# An antibody Fv against a helical face of an HPt domain

A glutamine on one of the target's helices lay where the two antibody chains met, touched by loops from both. The target was an HPt domain-containing protein from Oscillospiraceae.

Target: MDSDALLAALPQTGVAVSEALNRFMGNQELYLSFLLRLPQAMELPAIRQALQQQQADVFYTKIHNLKGLSGNLSLLPIAQLSQQLLEEYREHGLNHPQRLESILQQIDAAAAPLIQLLKQYGAVFPQGGPL

Starting Fv: VH: DVQLQESGPSLVKPSQTLSLTCSVTGDSVTSGNWSWIRKFPGNRLEYMGYVIGETFNYYNPSLKSRISITRDTSKNQYYLDLNSVTTEDTATYYCANELKDYWGQGTLVTVSA VL: DIVLTQSPATLSVTPGNSVSLSCRASQSVYKALHWYQQKSHESPRLLIKAGNIRESGIPSRFSGSGSGTDFTLSINSVETEDFGMYFCQQIYDTPFTFGGGTKLEIK

Backbone model:
Amino acid sequence: MDSDALLAALPQTGVAVSEALNRFMGNQELYLSFLLRLPQAMELPAIRQALQQQQADVFYTKIHNLKGLSGNLSLLPIAQLSQQLLEEYREHGLNHPQRLESILQQIDAAAAPLIQLLKQYGAVFPQGGPL
Amino acid sequence: DVQLQESGPSLVKPSQTLSLTCSVTGDSVTSGNWSWIRKFPGNRLEYMGYVIGETFNYYNPSLKSRISITRDTSKNQYYLDLNSVTTEDTATYYCANELKDYWGQGTLVTVSA
Amino acid sequence: DIVLTQSPATLSVTPGNSVSLSCRASQSVYKALHWYQQKSHESPRLLIKAGNIRESGIPSRFSGSGSGTDFTLSINSVETEDFGMYFCQQIYDTPFTFGGGTKLEIK
Repeated sequence: MDSDALLAALPQTGVAVSEALNRFMGNQELYLSFLLRLPQAMELPAIRQALQQQQADVFYTKIHNLKGLSGNLSLLPIAQLSQQLLEEYREHGLNHPQRLESILQQIDAAAAPLIQLLKQYGAVFPQGGPL
Repeated sequence: DVQLQESGPSLVKPSQTLSLTCSVTGDSVTSGNWSWIRKFPGNRLEYMGYVIGETFNYYNPSLKSRISITRDTSKNQYYLDLNSVTTEDTATYYCANELKDYWGQGTLVTVSA
Repeated sequence: DIVLTQSPATLSVTPGNSVSLSCRASQSVYKALHWYQQKSHESPRLLIKAGNIRESGIPSRFSGSGSGTDFTLSINSVETEDFGMYFCQQIYDTPFTFGGGTKLEIK
């Protein structure tokens, strides 16, 4: 795997690489290892399933984890949208499911260039493939 | 084939807002990183900002609150608005997706009284 | 902002000879540096990404080397179609700054 090429392409997907590497004490290999697990770790299908099944506690736990994950990896577009998702949940719970799904669709769109890039480098995906 | 095409005025007066449109065919503006870059007389390039997804944007701090980059997914277009222009904003403006090496042909905008 | 200094500003060469263009960054950008070519009245064209990876469709006479703060674009046996401007761009940290360019012209 050409980790230098991956690292060089990440900023153009909205990833704040310099900020993240600071947090990882300059350990590029460790940082990239977490990124390559990102498509599976986001658990977007499970978030949608919890919304569809009105499982509020599961939904909250997973979107809170998504915000933490995106913040720790400095995925700026996803982190911003995950915060909006949390704010909508804290204000209205699952009472506005169409609004929650709209924000999830925005997360899909914001993540797409990053996910496509990670796929080229052998990232781990959930069963059922990407997106 | 993906094509990007800039359109808008070629002449803008100082203090006005410069508004440009990038029309994209062959790819969706809802996916990817879509940017504006300008080239000044004398061949200096400046990265202005970008949008990713539907709502995330980044603006070069040198442009501060003068810049806005937005999009219309139904028209598959994204836009540059640069407020309060001066003659120093005279440049060739490019829309681009650099990750995929897609560039418009550029449009020269002159700011002059 | 990360400053990229390109040298020389102008490079005159007879076709068939080889040249090297320099880009020096004000701080380490690791390998997050791209090289573009821009001919008169054309859009920029990506030649080399990530310091040394030649883009698809770019002739093998173009190569990139370096990391950290010192980068080189090499053109082995310059052809008449190669004359024009060459820019480096760092994509390590925003804003994604460009170098001032090197003009490659016929001697």

All structures and outcomes were computed rather than measured, with each mutation judged by how a structure predictor scored the interface. Binder residues carry H: (heavy) or L: (light), and target residues have no prefix. Numbering is sequential along each chain.

The glutamine, Q12, initially touched H:N33, H:L99 and L:I91. Each mutant was built on and compared with the baseline, the best design up to that point.

## H:I52→Y

H:I52, in CDR-H2, rested against T13, P77 and A110. With tyrosine there, the mutant came out far behind in the prediction and was dropped. It could not be placed reliably on the target, so no contacts explained the loss.

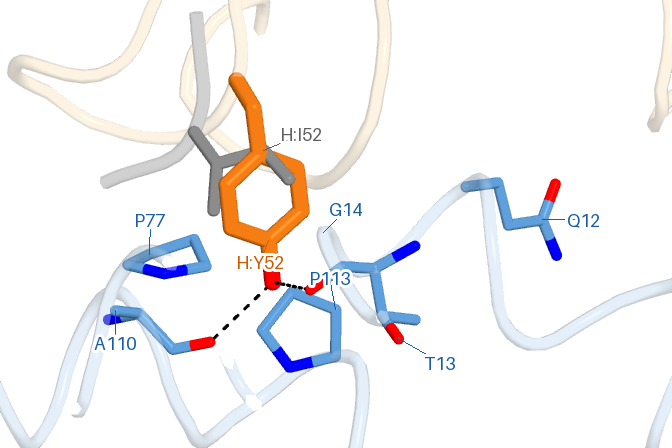
H:I52→Y near T13, P77 and A110, with the old side chain gray, the new one orange and target residues blue. These views use one predicted model apiece and draw its polar contacts as dashes; the text follows the consensus of the predictions, so the two can differ.

## H:F56→L

The ring of H:F56, also in CDR-H2, covered L76, P77 and Q80. Changing it to leucine was predicted to be very harmful. No dependable binding geometry emerged, suggesting that hydrophobicity alone could not replace a broad, flat ring.

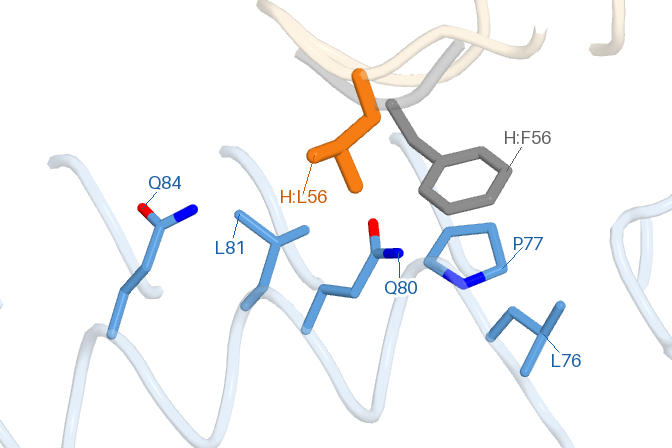
H:F56→L beside L76, P77 and Q80.

## L:K31→F and L:Y92→T

L:K31 in CDR-L1 formed a salt bridge with D4, while L:Y92 in CDR-L3 lay against V17 and S18. The mutant with phenylalanine and threonine underperformed badly in silico. Its placement was uncertain. Losing the charge pair, the tyrosine's packing or both could have been responsible.

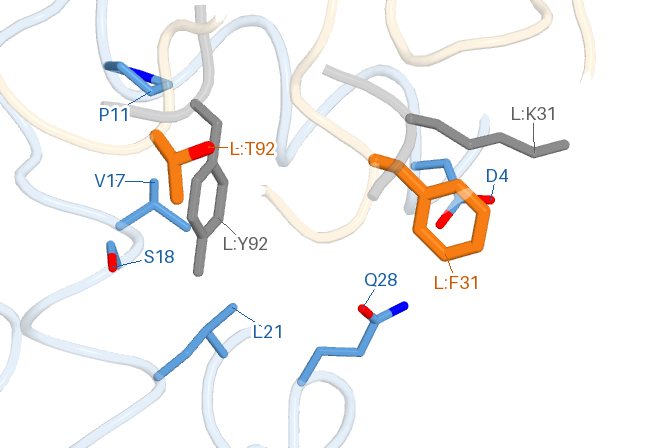
L:K31→F and L:Y92→T with D4, V17 and S18.

## H:F56→M

Methionine replaced the H:F56 ring over L76, P77 and Q80. This mutant was expected to be a much weaker binder, and the starting design remained the baseline. The model found no convincing complex, so a flexible chain apparently stood in for the ring no better than a branched one.

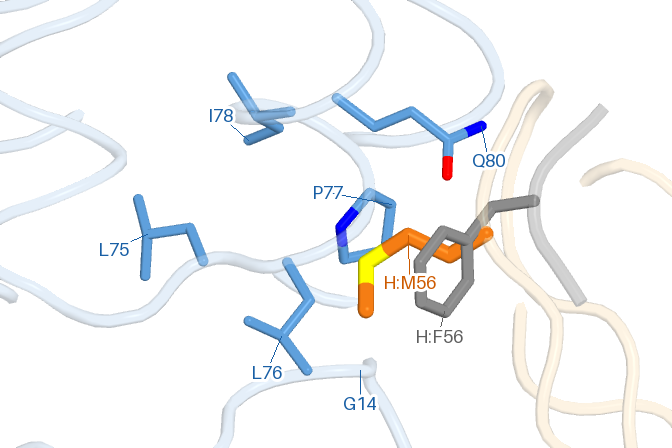
H:F56→M, overlaid on the baseline's pose, near L76, P77 and Q80.

## L:Y30→R and L:F96→W

L:Y30 in CDR-L1 touched Q28, and L:F96 in CDR-L3 touched P11. With arginine and tryptophan in their places, the mutant outperformed the starting design in silico and became the baseline.

L:R30 lay along L21 and hydrogen-bonded to Q28, while L:W96 spanned P11 and Q12. Elsewhere, L:I91 gained contact with P11, H:E54 left Q106, and L:K31 lost its salt bridge. Arginine's long reach and the larger indole plausibly outweighed those losses, though their contributions were not separated.

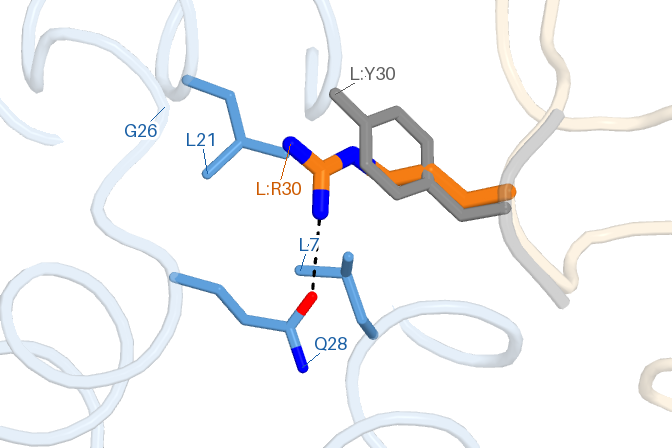
L:Y30→R among L21, G26 and Q28.

## H:T30→S and L:D93→E

H:T30 in CDR-H1 only grazed A109, whereas L:D93 in CDR-L3 hydrogen-bonded to S18. Serine and glutamate together were predicted to be harmless but brought no gain, and were not kept. Both contacts persisted, as might be expected when a hydroxyl and a carboxylate were each conserved.

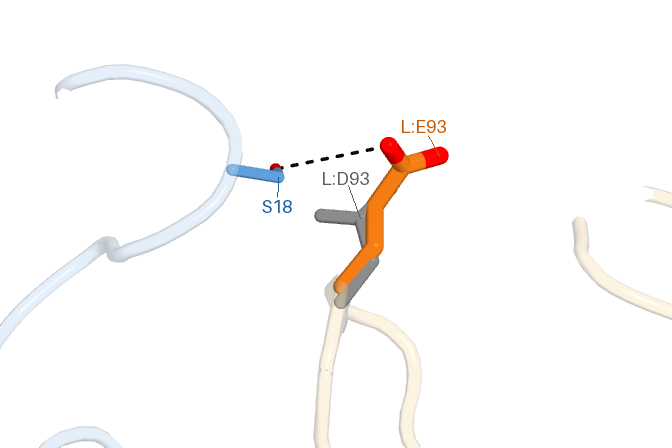
L:D93→E next to S18.

## H:T30→S and H:G32→Y

The same serine was paired with tyrosine at H:G32. The original residues brushed A109 and P113, respectively. By the score, this mutant was far inferior. H:S30 still skimmed A109, and H:Y32 only just reached P113 and Q116, so the contacts did not explain the drop. Since serine had been tolerated in another pairing, suspicion fell on losing glycine, which the loop may have needed for its shape.

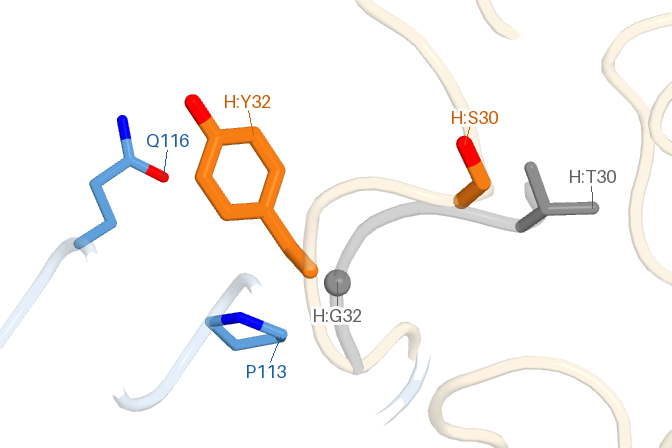
H:T30→S and H:G32→Y with P113 and Q116.

## H:G53→W and L:A50→W

Tryptophan replaced two small residues with marginal contacts: H:G53 near A109 and A110, and L:A50, in CDR-L2, near A5 and A8. The prediction put the mutant far behind the baseline. It had no reliable pose, perhaps because one or both indoles lacked room against the helices.

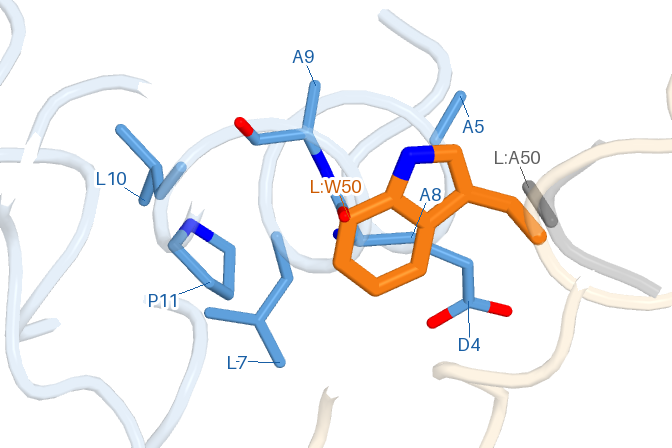
L:A50→W, superimposed on the baseline's pose, near A5, A8 and A9.

## H:E98→L

H:E98 in CDR-H3 made only glancing contact with Q12. Mutation to leucine was predicted to be helpful and was carried forward. Leucine touched Q12 just as lightly, so new contacts did not account for the gain. Removing a charge may have lowered the cost of excluding water near the interface.

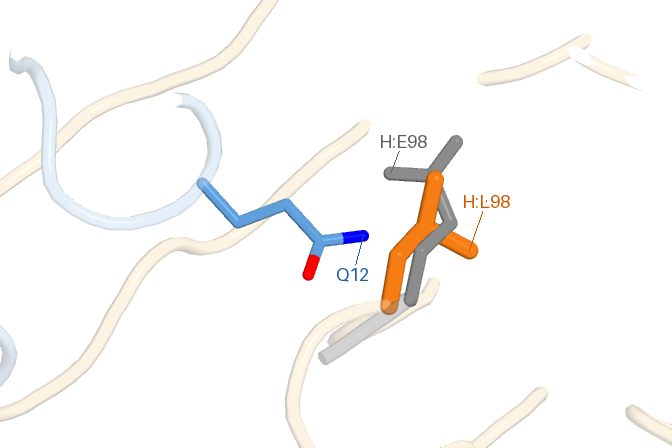
H:E98→L beside Q12.

## H:F56→V and L:D93→N

Valine replaced H:F56 over L76, P77 and Q80, and asparagine replaced L:D93 against S18. A much weaker binder was expected, and the baseline stood. The complex could not be modelled with confidence. Earlier mutants made loss of the ring the likelier cause, although asparagine could have contributed.

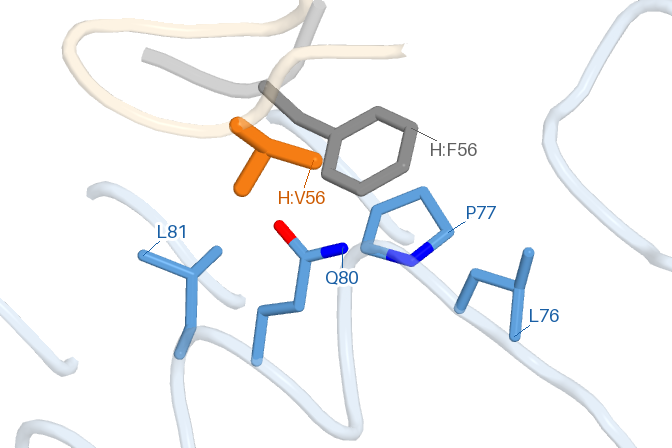
H:F56→V facing L76, P77 and Q80.

## H:I52→Y and L:A32→V

Tyrosine again replaced H:I52 against T13, P77 and A110, now with valine at L:A32, a CDR-L1 residue touching A8. The pair came out ahead in the prediction and entered the baseline.

H:Y52 kept isoleucine's contacts, added P113 and hydrogen-bonded to the backbones of T13 and A110. L:V32 reached L7 as well as A8, suiting that nonpolar surface. Tyrosine alone had fared very poorly in the starting design, so its effect seemed to depend on the valine, the intervening mutations or both.

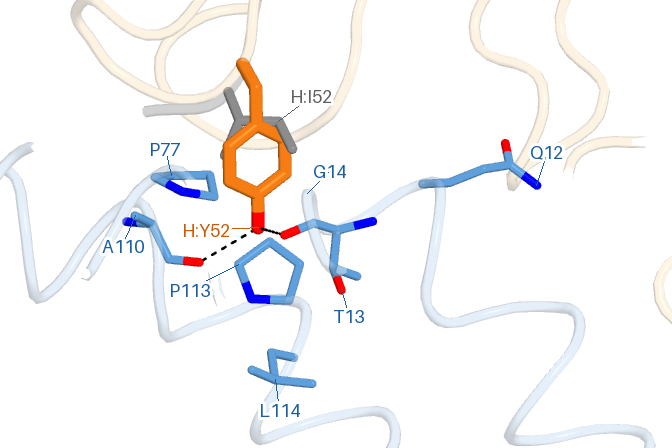
H:I52→Y amid T13, P77, A110 and P113.

## H:F56→L and H:L99→P

H:F56 still covered L76, P77 and Q80, while H:L99 in CDR-H3 lay against Q12 and hydrogen-bonded to it through its own backbone. With leucine and proline, respectively, the mutant underperformed in silico and was set aside.

H:L56 held only P77. H:P99 still touched Q12, but the backbone bond vanished, as did the bond from H:N33 to Q12. Proline lacks an amide hydrogen and restricts the backbone, so it may have disturbed this network while leucine shrank the other patch.

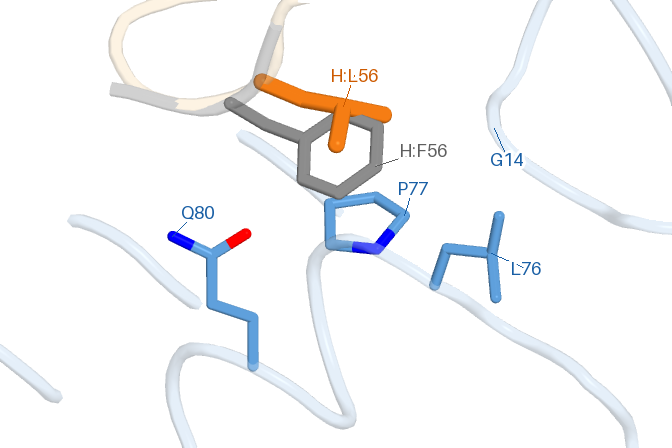
H:F56→L with L76, P77 and Q80.

## H:Y52→L and L:I91→V

H:Y52 bonded to T13 and A110 and also touched P77 and P113, while L:I91 in CDR-L3 met P11 and Q12. Trimming them to leucine and valine left the prediction about level, and the baseline was retained. H:L52 touched only P77, and L:V91 only P11. The lost contacts had no evident cost, a caution against treating tyrosine's hydrogen bonds as essential.

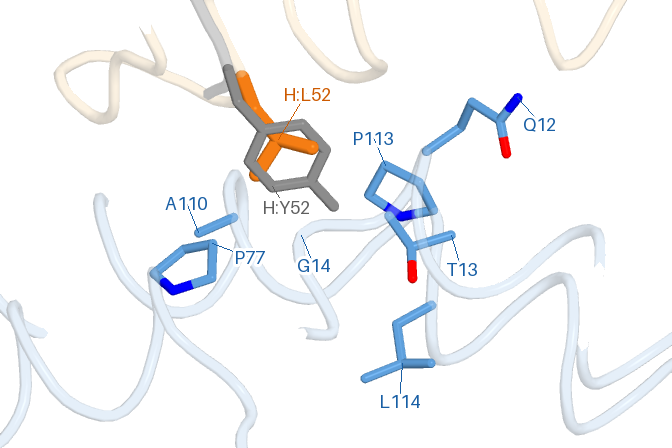
H:Y52→L near T13, P77 and A110.

## L:V32→L

L:V32 sat against L7 and A8. Leucine there was neither superior nor inferior by the score, so valine stayed. L:L32 additionally reached P11 and V17, but L:Y92 lost V17 and L:I91 exchanged Q12 for A8. The extra bulk seemed mainly to redistribute the packing.

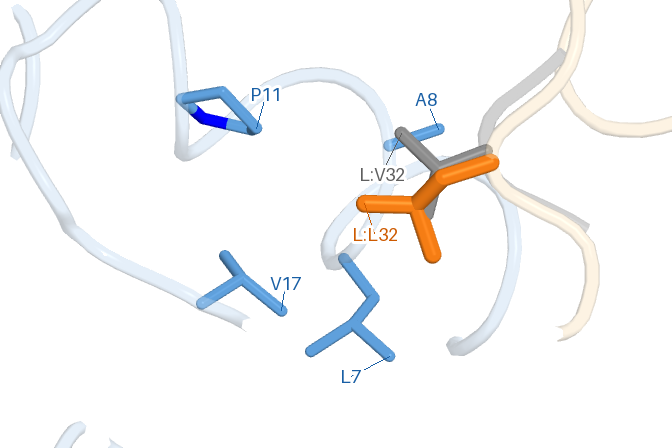
L:V32→L among L7, A8, P11 and V17.

## H:N33→R and L:V32→T

H:N33 in CDR-H1 touched Q12 and hydrogen-bonded to its backbone, and L:V32 contacted L7 and A8. Introducing arginine and threonine was predicted to be severely harmful, and neither was kept. No trustworthy pose resulted. Arginine may have been too long for asparagine's bond, or threonine's hydroxyl ill suited to a nonpolar patch.

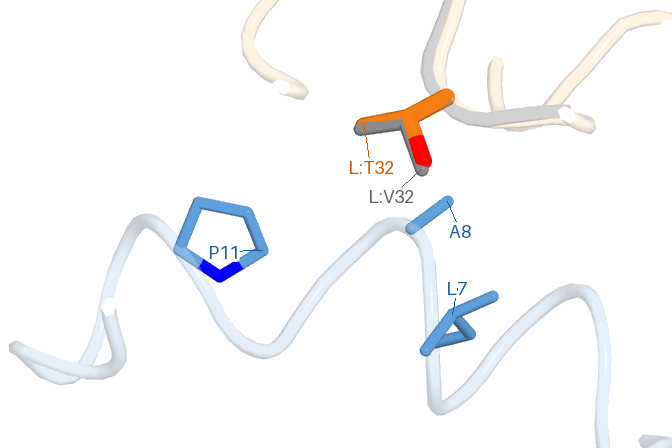
L:V32→T beside L7, A8 and P11.

## The resulting design

The best design carried H:I52→Y, H:E98→L, L:Y30→R, L:A32→V and L:F96→W. It far outperformed the starting Fv in silico, and its interface was predicted with confidence.

Final Fv: VH: DVQLQESGPSLVKPSQTLSLTCSVTGDSVTSGNWSWIRKFPGNRLEYMGYVYGETFNYYNPSLKSRISITRDTSKNQYYLDLNSVTTEDTATYYCANLLKDYWGQGTLVTVSA VL: DIVLTQSPATLSVTPGNSVSLSCRASQSVRKVLHWYQQKSHESPRLLIKAGNIRESGIPSRFSGSGSGTDFTLSINSVETEDFGMYFCQQIYDTPWTFGGGTKLEIK

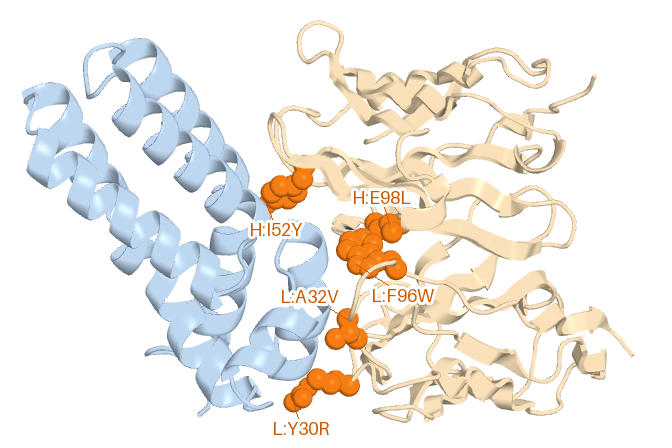
The final complex, with the target pale blue, the binder pale orange and side chains changed from the start as orange spheres.

## What this target wanted

The predictions favored surrounding Q12, with hydrogen bonds from H:N33 and the H:L99 backbone, and leucine rather than glutamate nearby at H:98. They also favored phenylalanine at H:56 across L76, P77 and Q80, since every mutant lacking it fell behind. At H:52, tyrosine suited the later background, where leucine was also tolerated alongside L:V91.

On the light chain, the model preferred L:R30 at L21 and Q28 together with L:W96 over P11 and Q12. Valine or leucine served at L:32 against L7 and A8.

The predictions argued against bulky replacements for H:G32, H:G53 and L:A50, proline at H:99, arginine at H:33, threonine at L:32, and replacing L:K31 and L:Y92. Each of those warnings, however, came from paired mutations and was less certain than the case for keeping the ring at H:56.